# Reading an Acidic Helical Face: An Antibody Fv Against a DUF2007 Protein

The target was a DUF2007 domain-containing protein from Bacteroidota, and the sequence shown may be only one domain of it. DUF stands for "domain of unknown function".

Target: MENDWVKIFEYADEVKCEMARQLLEDDDIESVVLNKKDRAYGFGELELYVMRDKVILAKQILKEFKP

The site lay mostly on helices. One stretch ran from V15 through E18, M19, Q22 and L23 to E25, D26 and D27, with D28 in the loop just after. The other held L57, Q60, I61 and E64, with F65 in a loop beside it. So the surface offered greasy patches (V15, M19, L23, L57, I61, F65) edged by a great deal of negative charge.

The binder was an antibody Fv, a VH paired with a VL. Residues are numbered straight along each chain.

Starting design: VH: QVQLQESGPGLVKPSETLSLTCTVSGGSDSGVLIEYGWIRQPPGKGLEWIGSIRLTGRTNYNPSLKSRVTISVDTSKNQFSLKMNSMTAADTAVYYCARLDYIFGGLRNRRRQKYFAYWGQGTLVTVSS VL: QSALTQPPSVSGAPGQRVAISCTGSSAVNLSGYDVHWYQQLPRTAPKLLIYGSSERASGVPDRFSGSQSGTSASLVITGLQPEDEADYFCQSRGSNPKVLVFGTGTKVTVL

Structures and outcomes alike were computed, not measured, so every statement about binding here is a prediction. Each trial placed its mutations on the running best, and a variant predicted to do better took over that role.

## Trial 1: VH L33→Y and R54→F

In the starting design, VH L33 sat against the target's I61 and E64, and its backbone hydrogen-bonded to E64. VH R54 made salt bridges with the target's D26 and D27. The mutations put a tyrosine at 33 and a phenylalanine at 54.

The L33→Y, R54→F variant bound the target much worse, probably, and the starting design remained the running best. The model could not place the variant reliably, so its new contacts are unknown. One likely factor is charge: phenylalanine cannot pair with two aspartates as arginine did.

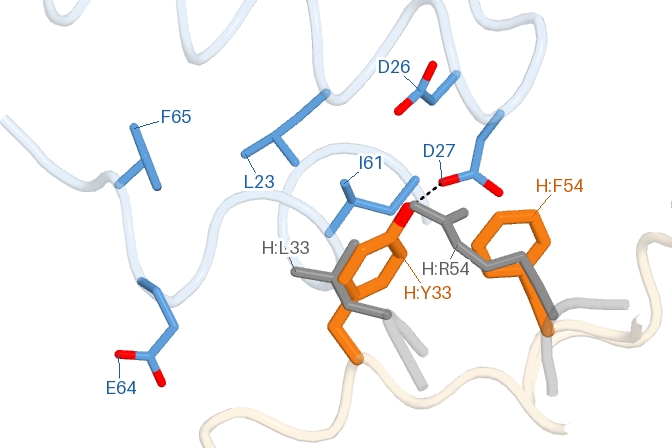
VH L33→Y and R54→F, old side chains in gray and new ones in orange, with the target's L23, D26, D27, I61, E64 and F65 in blue. Throughout, dashed lines are the polar contacts of just the one model drawn; the text follows the consensus of the predictions, so the two can differ.

## Trial 2: VH E35→Y and Y102→I

VH E35 was an oddity, a negative side chain close to the target's D26, also negative. VH Y102 lay against the target's L23. Here E35 became tyrosine and Y102 became isoleucine.

Together, E35→Y and Y102→I appeared to impair predicted binding to the target, so the running best was unchanged. No trustworthy pose came back. Removing the like charge at 35 might have been expected to help, so charge does not explain the result; the loss of the aromatic ring beside L23 may have contributed.

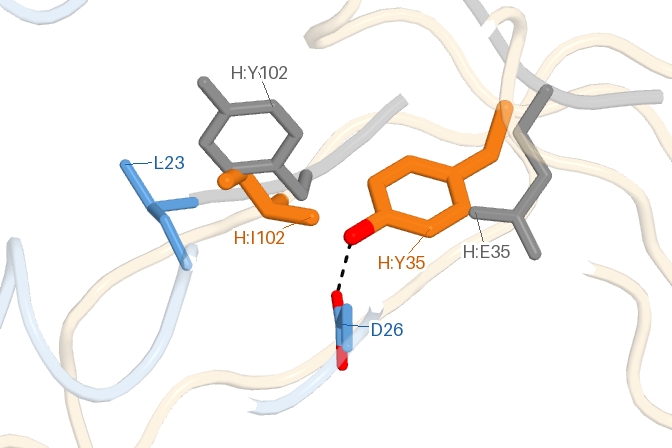
VH E35→Y and Y102→I, with the target's L23 and D26.

## Trial 3: VH G31→Q and F104→I

VH G31 made only marginal contact with the target's E64. VH F104 was much more involved, resting on M19, L23 and F65. The mutations were glutamine at 31 and isoleucine at 104.

Seemingly, the variant's predicted affinity for the target, compared with that of the running best, was lower, and it was not carried forward. Its pose was too uncertain to read contacts from. Isoleucine is greasy but lacks a ring, which may have served this cluster of M19, L23 and F65 less well.

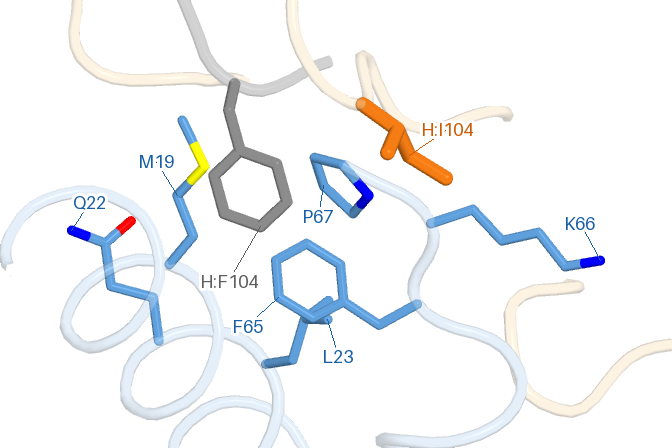
VH F104→I, the variant laid onto the earlier design's pose, near the target's M19, Q22, L23, F65, K66 and P67.

## Trial 4: VH R54→K and R110→Y

Position 54 came up again, this time as lysine, replacing the arginine that paired with the target's D26 and D27. VH R110, which lay along the target's V15 and M19, became tyrosine.

Per the model, R54→K with R110→Y probably boosted affinity for the target, and both mutations were carried into the new running best. K54 kept both salt bridges and also nestled against D27, while Y110 still covered V15 and M19. A plausible reading is that lysine preserved the needed charge and that an aromatic ring suited the greasy pair at least as well as arginine had. The two changes were not separated.

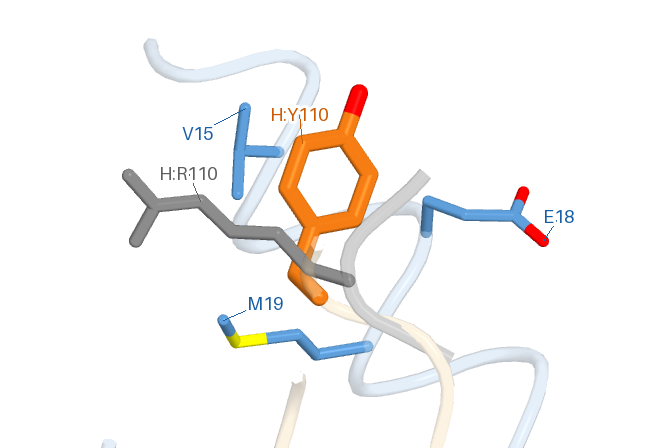
VH R110→Y, with the target's V15, E18 and M19.

## Trial 5: VH L33→E and F104→V

In the new running best, VH L33 leaned on the target's E64 and hydrogen-bonded to it through its backbone. VH F104 covered M19, Q22, L23 and F65. The mutations were glutamate at 33 and valine at 104.

The L33→E, F104→V variant bound the target far worse, probably, and was dropped. The model settled on no dependable arrangement. Glutamate would have brought negative charge up to E64, itself negative, and that repulsion is a likely part of the loss.

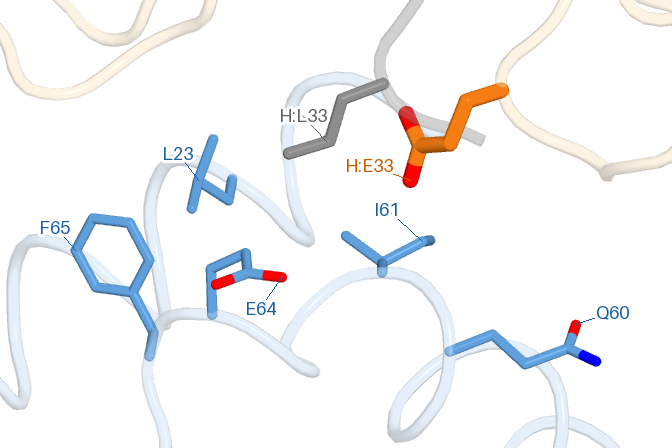
VH L33→E, with the target's L23, Q60, I61, E64 and F65.

## Trial 6: VH R58→L and VL K98→L

This trial reached across both chains to one target residue. VH R58 and VL K98 each made a salt bridge with the target's D28, and R58 also touched D27. Both became leucine.

The pair R58→L and K98→L appeared to impair predicted binding to the target severely, so both positive residues stayed. The variant's pose could not be trusted. With both partners gone at once, D28 probably lost its charge pairing and faced greasy side chains instead.

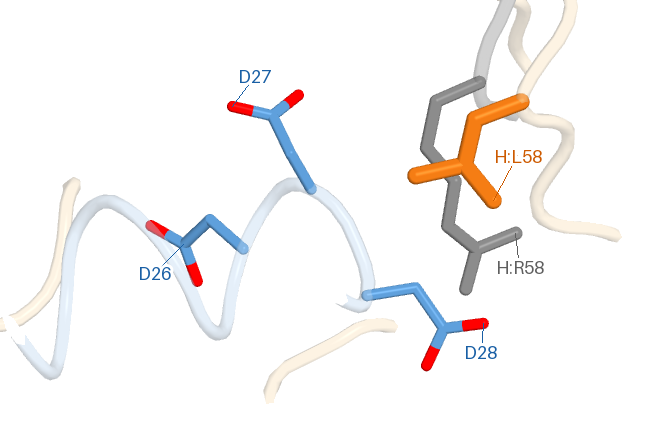
VH R58→L, with the target's D26, D27 and D28.

## Trial 7: VH L33→E and K114→Y

Glutamate was tried again at VH 33, where leucine met the target's E64. Its companion was tyrosine at VH 114, replacing a lysine that made a salt bridge with D26.

Seemingly, this variant's predicted affinity for the target, compared with that of the running best, was much lower. The running best held, and no reliable contacts could be read for the variant. Both mutations worked against the local charge, one adding a negative group near E64 and the other removing a positive one near D26.

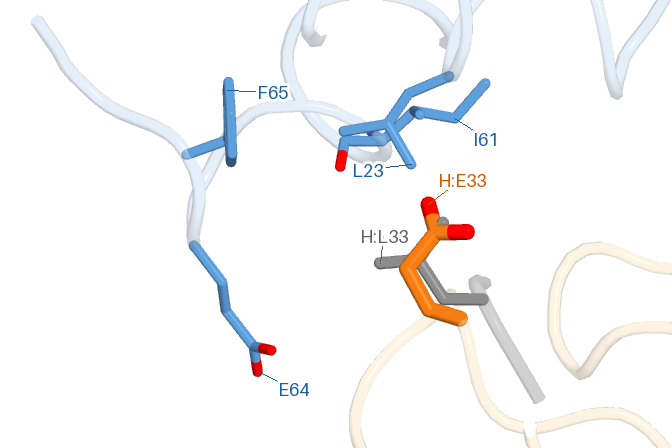
VH L33→E, with the target's L23, I61, E64 and F65.

## Trial 8: VH G31→Y and K54→R

VH G31 still made only slight contact with the target's E64, and it became tyrosine. VH K54, paired with D26 and D27 and resting on D27, went back to arginine.

Per the model, G31→Y with K54→R probably lowered affinity for the target, and K54 was retained. This pose was readable. R54 kept both salt bridges but lost the close contact with D27, and Y31 found no lasting contact. VH S30 gained a hydrogen bond to E64, while L33 lost its backbone hydrogen bond there and Y110 came away from M19. Charge was unchanged at 54, so the lost contacts are the likelier explanation.

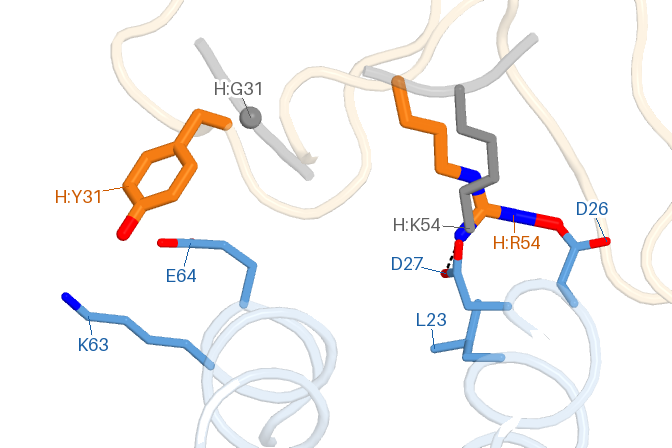
VH K54→R and G31→Y, with the target's L23, D26, D27, K63 and E64.

## Trial 9: VH K54→Y and Y110→W

Here VH K54, partner of the target's D26 and D27, became tyrosine. VH Y110, lying on V15 and M19, became the larger tryptophan.

The K54→Y, Y110→W variant bound the target much worse, probably, leaving the running best in place. The model offered no firm pose. Tyrosine has no positive charge for the two aspartates, a likely cause; the effect of tryptophan alone remained unknown.

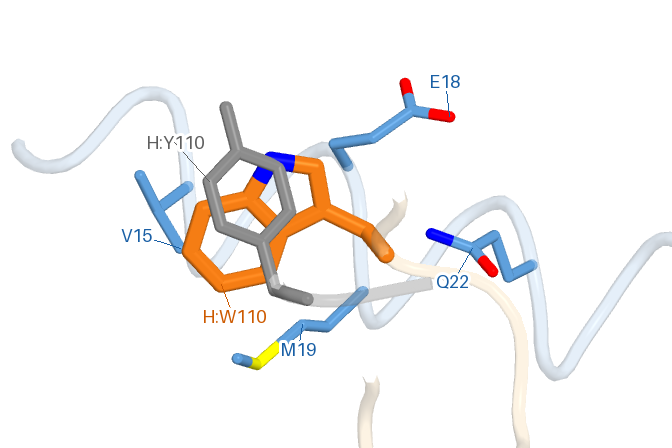
VH Y110→W, the variant laid onto the earlier design's pose, near the target's V15, E18, M19 and Q22.

## Trial 10: VH L33→F and R112→Q

VH L33, beside the target's E64, became phenylalanine. VH R112 became glutamine; the arginine had made a salt bridge with D26, touched Q22 and L23, and hydrogen-bonded to Q22 through its backbone.

L33→F and R112→Q together appeared to impair predicted binding to the target badly, and neither was kept. Their contacts could not be resolved. The bulkier ring at 33 may have fitted poorly, though the glutamine could also have contributed.

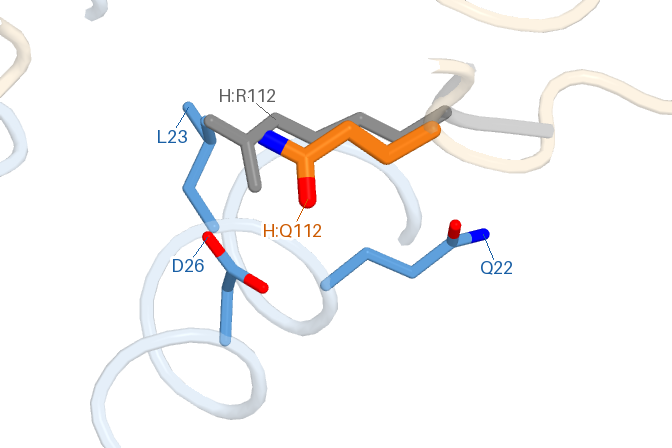
VH R112→Q, with the target's Q22, L23 and D26.

## Trial 11: VH L33→I and F104→V

This trial put isoleucine at VH 33, by the target's E64, and valine at VH 104, where phenylalanine covered M19, Q22, L23 and F65.

Seemingly, the variant's predicted affinity for the target, compared with that of the running best, was far lower, so L33 and F104 both stayed. Again the placement was unreliable. Valine is much smaller than phenylalanine and has no ring, so it probably left the greasy cluster poorly covered.

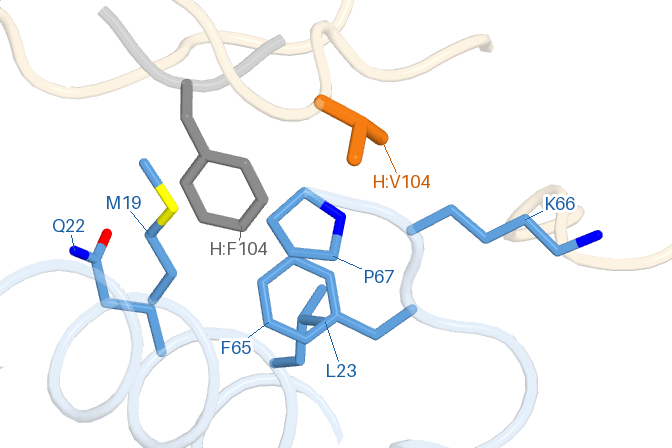
VH F104→V, the variant laid onto the earlier design's pose, near the target's M19, Q22, L23, F65, K66 and P67.

## Trial 12: VH R111→S and K114→Y

VH R111 only grazed the target's Q22, and it became serine. VH K114, in its salt bridge with D26, became tyrosine.

Per the model, R111→S with K114→Y probably lowered affinity for the target by a wide margin, and the running best carried on. No pose was solid enough to interpret. The lost positive charge opposite D26 is the more likely culprit, since R111 had done little at the interface.

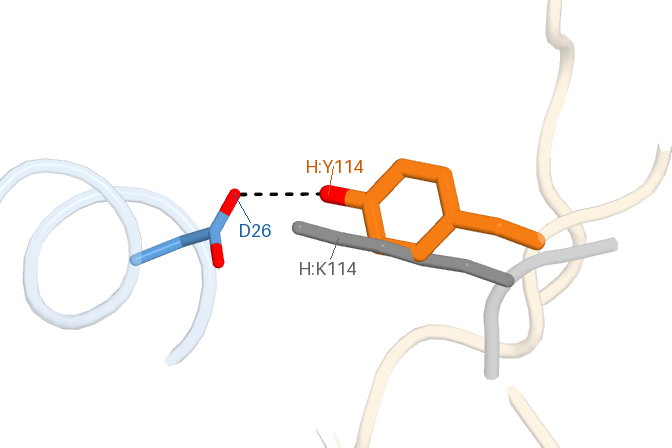
VH K114→Y, with the target's D26.

## Trial 13: VH V32→I and L33→F

Two neighbors changed together. VH V32 touched the target's L57, Q60, I61 and E64, and its backbone hydrogen-bonded to E64, as did that of L33. V32 became isoleucine and L33 became phenylalanine.

The V32→I, L33→F variant bound the target far worse, probably, and the original pair was kept. The model gave no clear view of the new contacts. Both replacements were larger, so crowding against this helix is a reasonable guess.

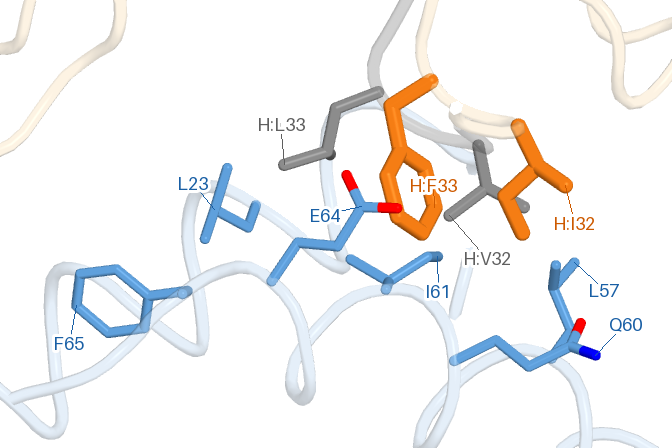
VH V32→I and L33→F, with the target's L23, L57, Q60, I61, E64 and F65.

## Trial 14: VH R58→N and R111→L

VH R58, in its salt bridge with the target's D28 and touching D27, became asparagine. VH R111, at the edge near Q22, became leucine.

R58→N and R111→L together appeared to improve predicted binding to the target, and both entered the running best. The pose shifted. N58 still touched D28, while K54 gained a salt bridge there. L111 now lay against Q22, L23 and D26. L33 moved onto L57 and I61, and both V32 and L33 gave up their backbone hydrogen bonds to E64. The greasy contact between L111 and L23 may have helped, but the mutations came as a pair.

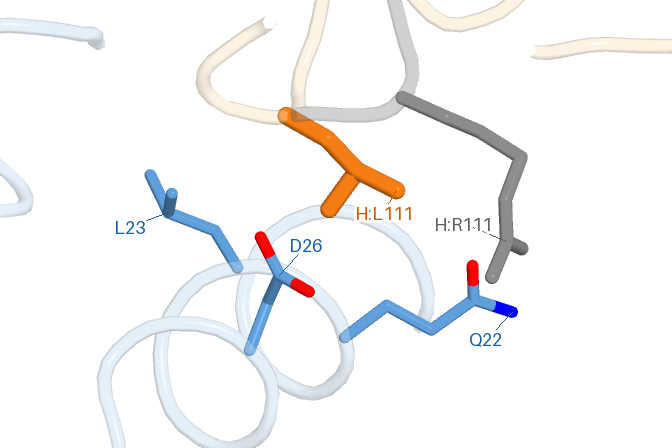
VH R111→L, the old binder laid onto the new pose, with the target's Q22, L23 and D26.

## Trial 15: VH V32→L and L111→N

VH V32, against the target's Q60, I61 and E64, became leucine. The newly placed L111, against Q22, L23 and D26, became asparagine.

Seemingly, this variant's predicted affinity for the target, compared with that of the running best, was lower, and V32 and L111 stayed. The pose moved again. L32 kept Q60 and I61 but lost E64, and N111 only brushed Q22. L33 left L57 and I61, K54 switched its salt bridges from D28 to D26 and D27, and E35 came close to D26, like charge to like. Polar asparagine was probably a poorer match for L23 than leucine.

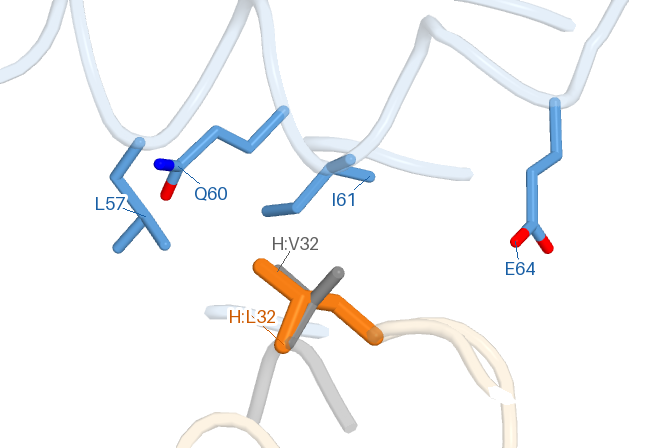
VH V32→L, with the target's L57, Q60, I61 and E64.

## Trial 16: VH L33→I and N60→S

In the running best, VH L33 rested on the target's D27, L57 and I61, and VH N60 hydrogen-bonded to D28. They became isoleucine and serine.

Per the model, L33→I with N60→S probably lowered affinity for the target greatly, and neither went forward. The variant had no dependable pose. Both swaps were mild in character, greasy for greasy and polar for polar, so the known contacts do not explain so large a drop.

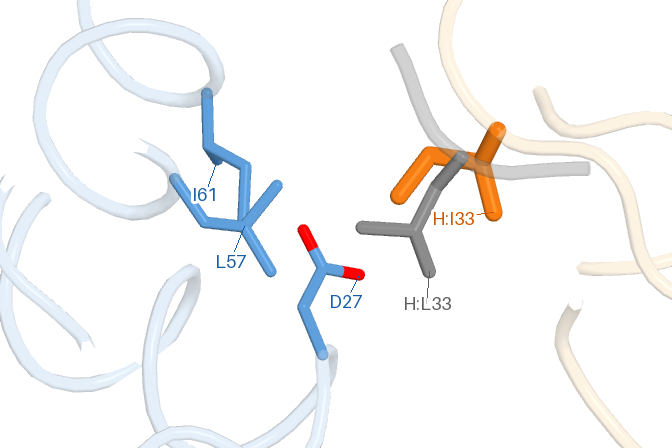
VH L33→I, the variant laid onto the earlier design's pose, near the target's D27, L57 and I61.

## Trial 17: VH R108→Y and N109→Y

These two residues worked at the fringe. VH R108 had a faint contact with the target's Q22, and VH N109 had equally faint ones with M19 and F65. Both became tyrosine.

The R108→Y, N109→Y variant bound the target worse, probably, so the running best stood. Y108 made no lasting contact, and Y109 met only M19, lightly. Elsewhere, N60 lost its hydrogen bond to D28 and F104 its contact with E64. The added rings bought little, and those losses may account for the decline.

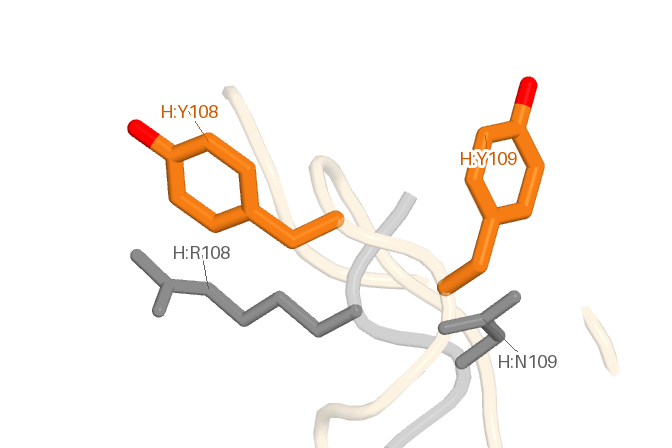
VH N109→Y and R108→Y, the old binder laid onto the new pose, with no target residue close enough to be drawn.

## Trial 18: VH Y102→F and R112→L

In the running best's shifted pose, VH Y102 touched the target's E64 and hydrogen-bonded to it. VH R112 made salt bridges with D27 and E64. The mutations were phenylalanine at 102 and leucine at 112.

Y102→F and R112→L together appeared to improve predicted binding to the target, and both were carried forward. The pose shifted once more. F102 now lay on L23, while L112 rested on D26 and hydrogen-bonded to Q22 through its backbone. V32 and L33 regained their backbone hydrogen bonds to E64, though L33 left L57 and I61, and K54 lost its salt bridge with D28. The plain ring of F102 probably suited greasy L23, but credit cannot be divided between the two.

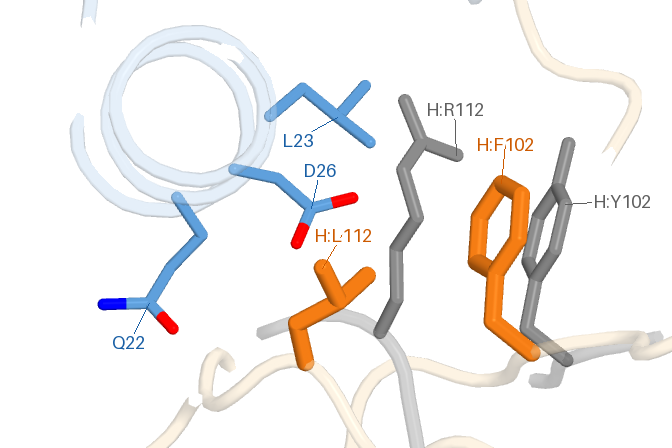
VH R112→L and Y102→F, the old binder laid onto the new pose, with the target's Q22, L23 and D26.

## The best design

The overall best was the design from trial 18. It carried R54→K, R58→N, Y102→F, R110→Y, R111→L and R112→L, all in VH, and was predicted to bind far better than the starting design. The model placed its interface with confidence.

Final design: VH: QVQLQESGPGLVKPSETLSLTCTVSGGSDSGVLIEYGWIRQPPGKGLEWIGSIKLTGNTNYNPSLKSRVTISVDTSKNQFSLKMNSMTAADTAVYYCARLDFIFGGLRNYLLQKYFAYWGQGTLVTVSS VL: QSALTQPPSVSGAPGQRVAISCTGSSAVNLSGYDVHWYQQLPRTAPKLLIYGSSERASGVPDRFSGSQSGTSASLVITGLQPEDEADYFCQSRGSNPKVLVFGTGTKVTVL

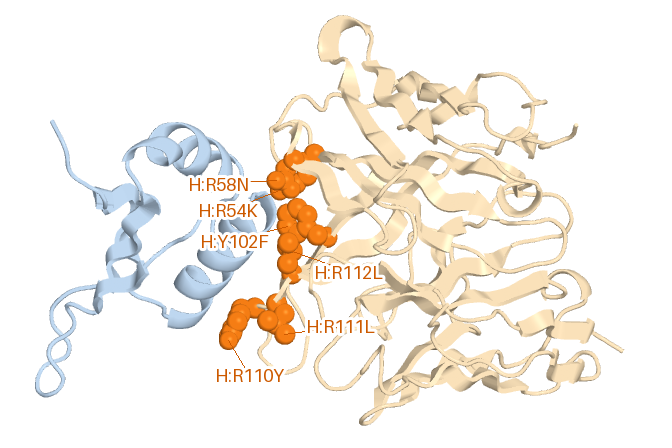
The whole final complex, target in pale blue and binder in pale orange, with the side chains that differ from the start shown as orange spheres.

## What this target wants from a binder

The predictions favored positive charge at a few chosen places. VH 54 faced the target's D26 and D27: both variants that put an aromatic there fared far worse, and lysine looked preferable to arginine, though always with a second mutation present. VH K114 opposite D26 and VL K98 near D28 also looked worth keeping. In the final model, K98's side chain also hydrogen-bonded to the backbone of E25 and D26.

More positive charge was not always better. VH 58, 110, 111 and 112 all gave up arginines in variants predicted to improve. Asparagine served at 58, where it hydrogen-bonded to D28, and an aromatic tyrosine at 110. Leucine served at 111 and 112, although glutamine at 112 had gone badly in other company.

The greasy patch around M19, L23 and F65 called for aromatic rings. Phenylalanine at VH 104 outdid isoleucine and valine in every pairing tried, and at VH 102 the predictions favored phenylalanine, with isoleucine faring poorly.

Beside the helix carrying I61 and E64, the advice is to keep VH V32 and L33. Tyrosine, glutamate, phenylalanine and isoleucine at 33 all came with large predicted losses, though never tested alone. Avoid negative charge near E64, uncharged replacements for the lysines at 54 and 114, and small or ringless side chains at 104. VH E35, still close to D26 with like charge, remains an open question.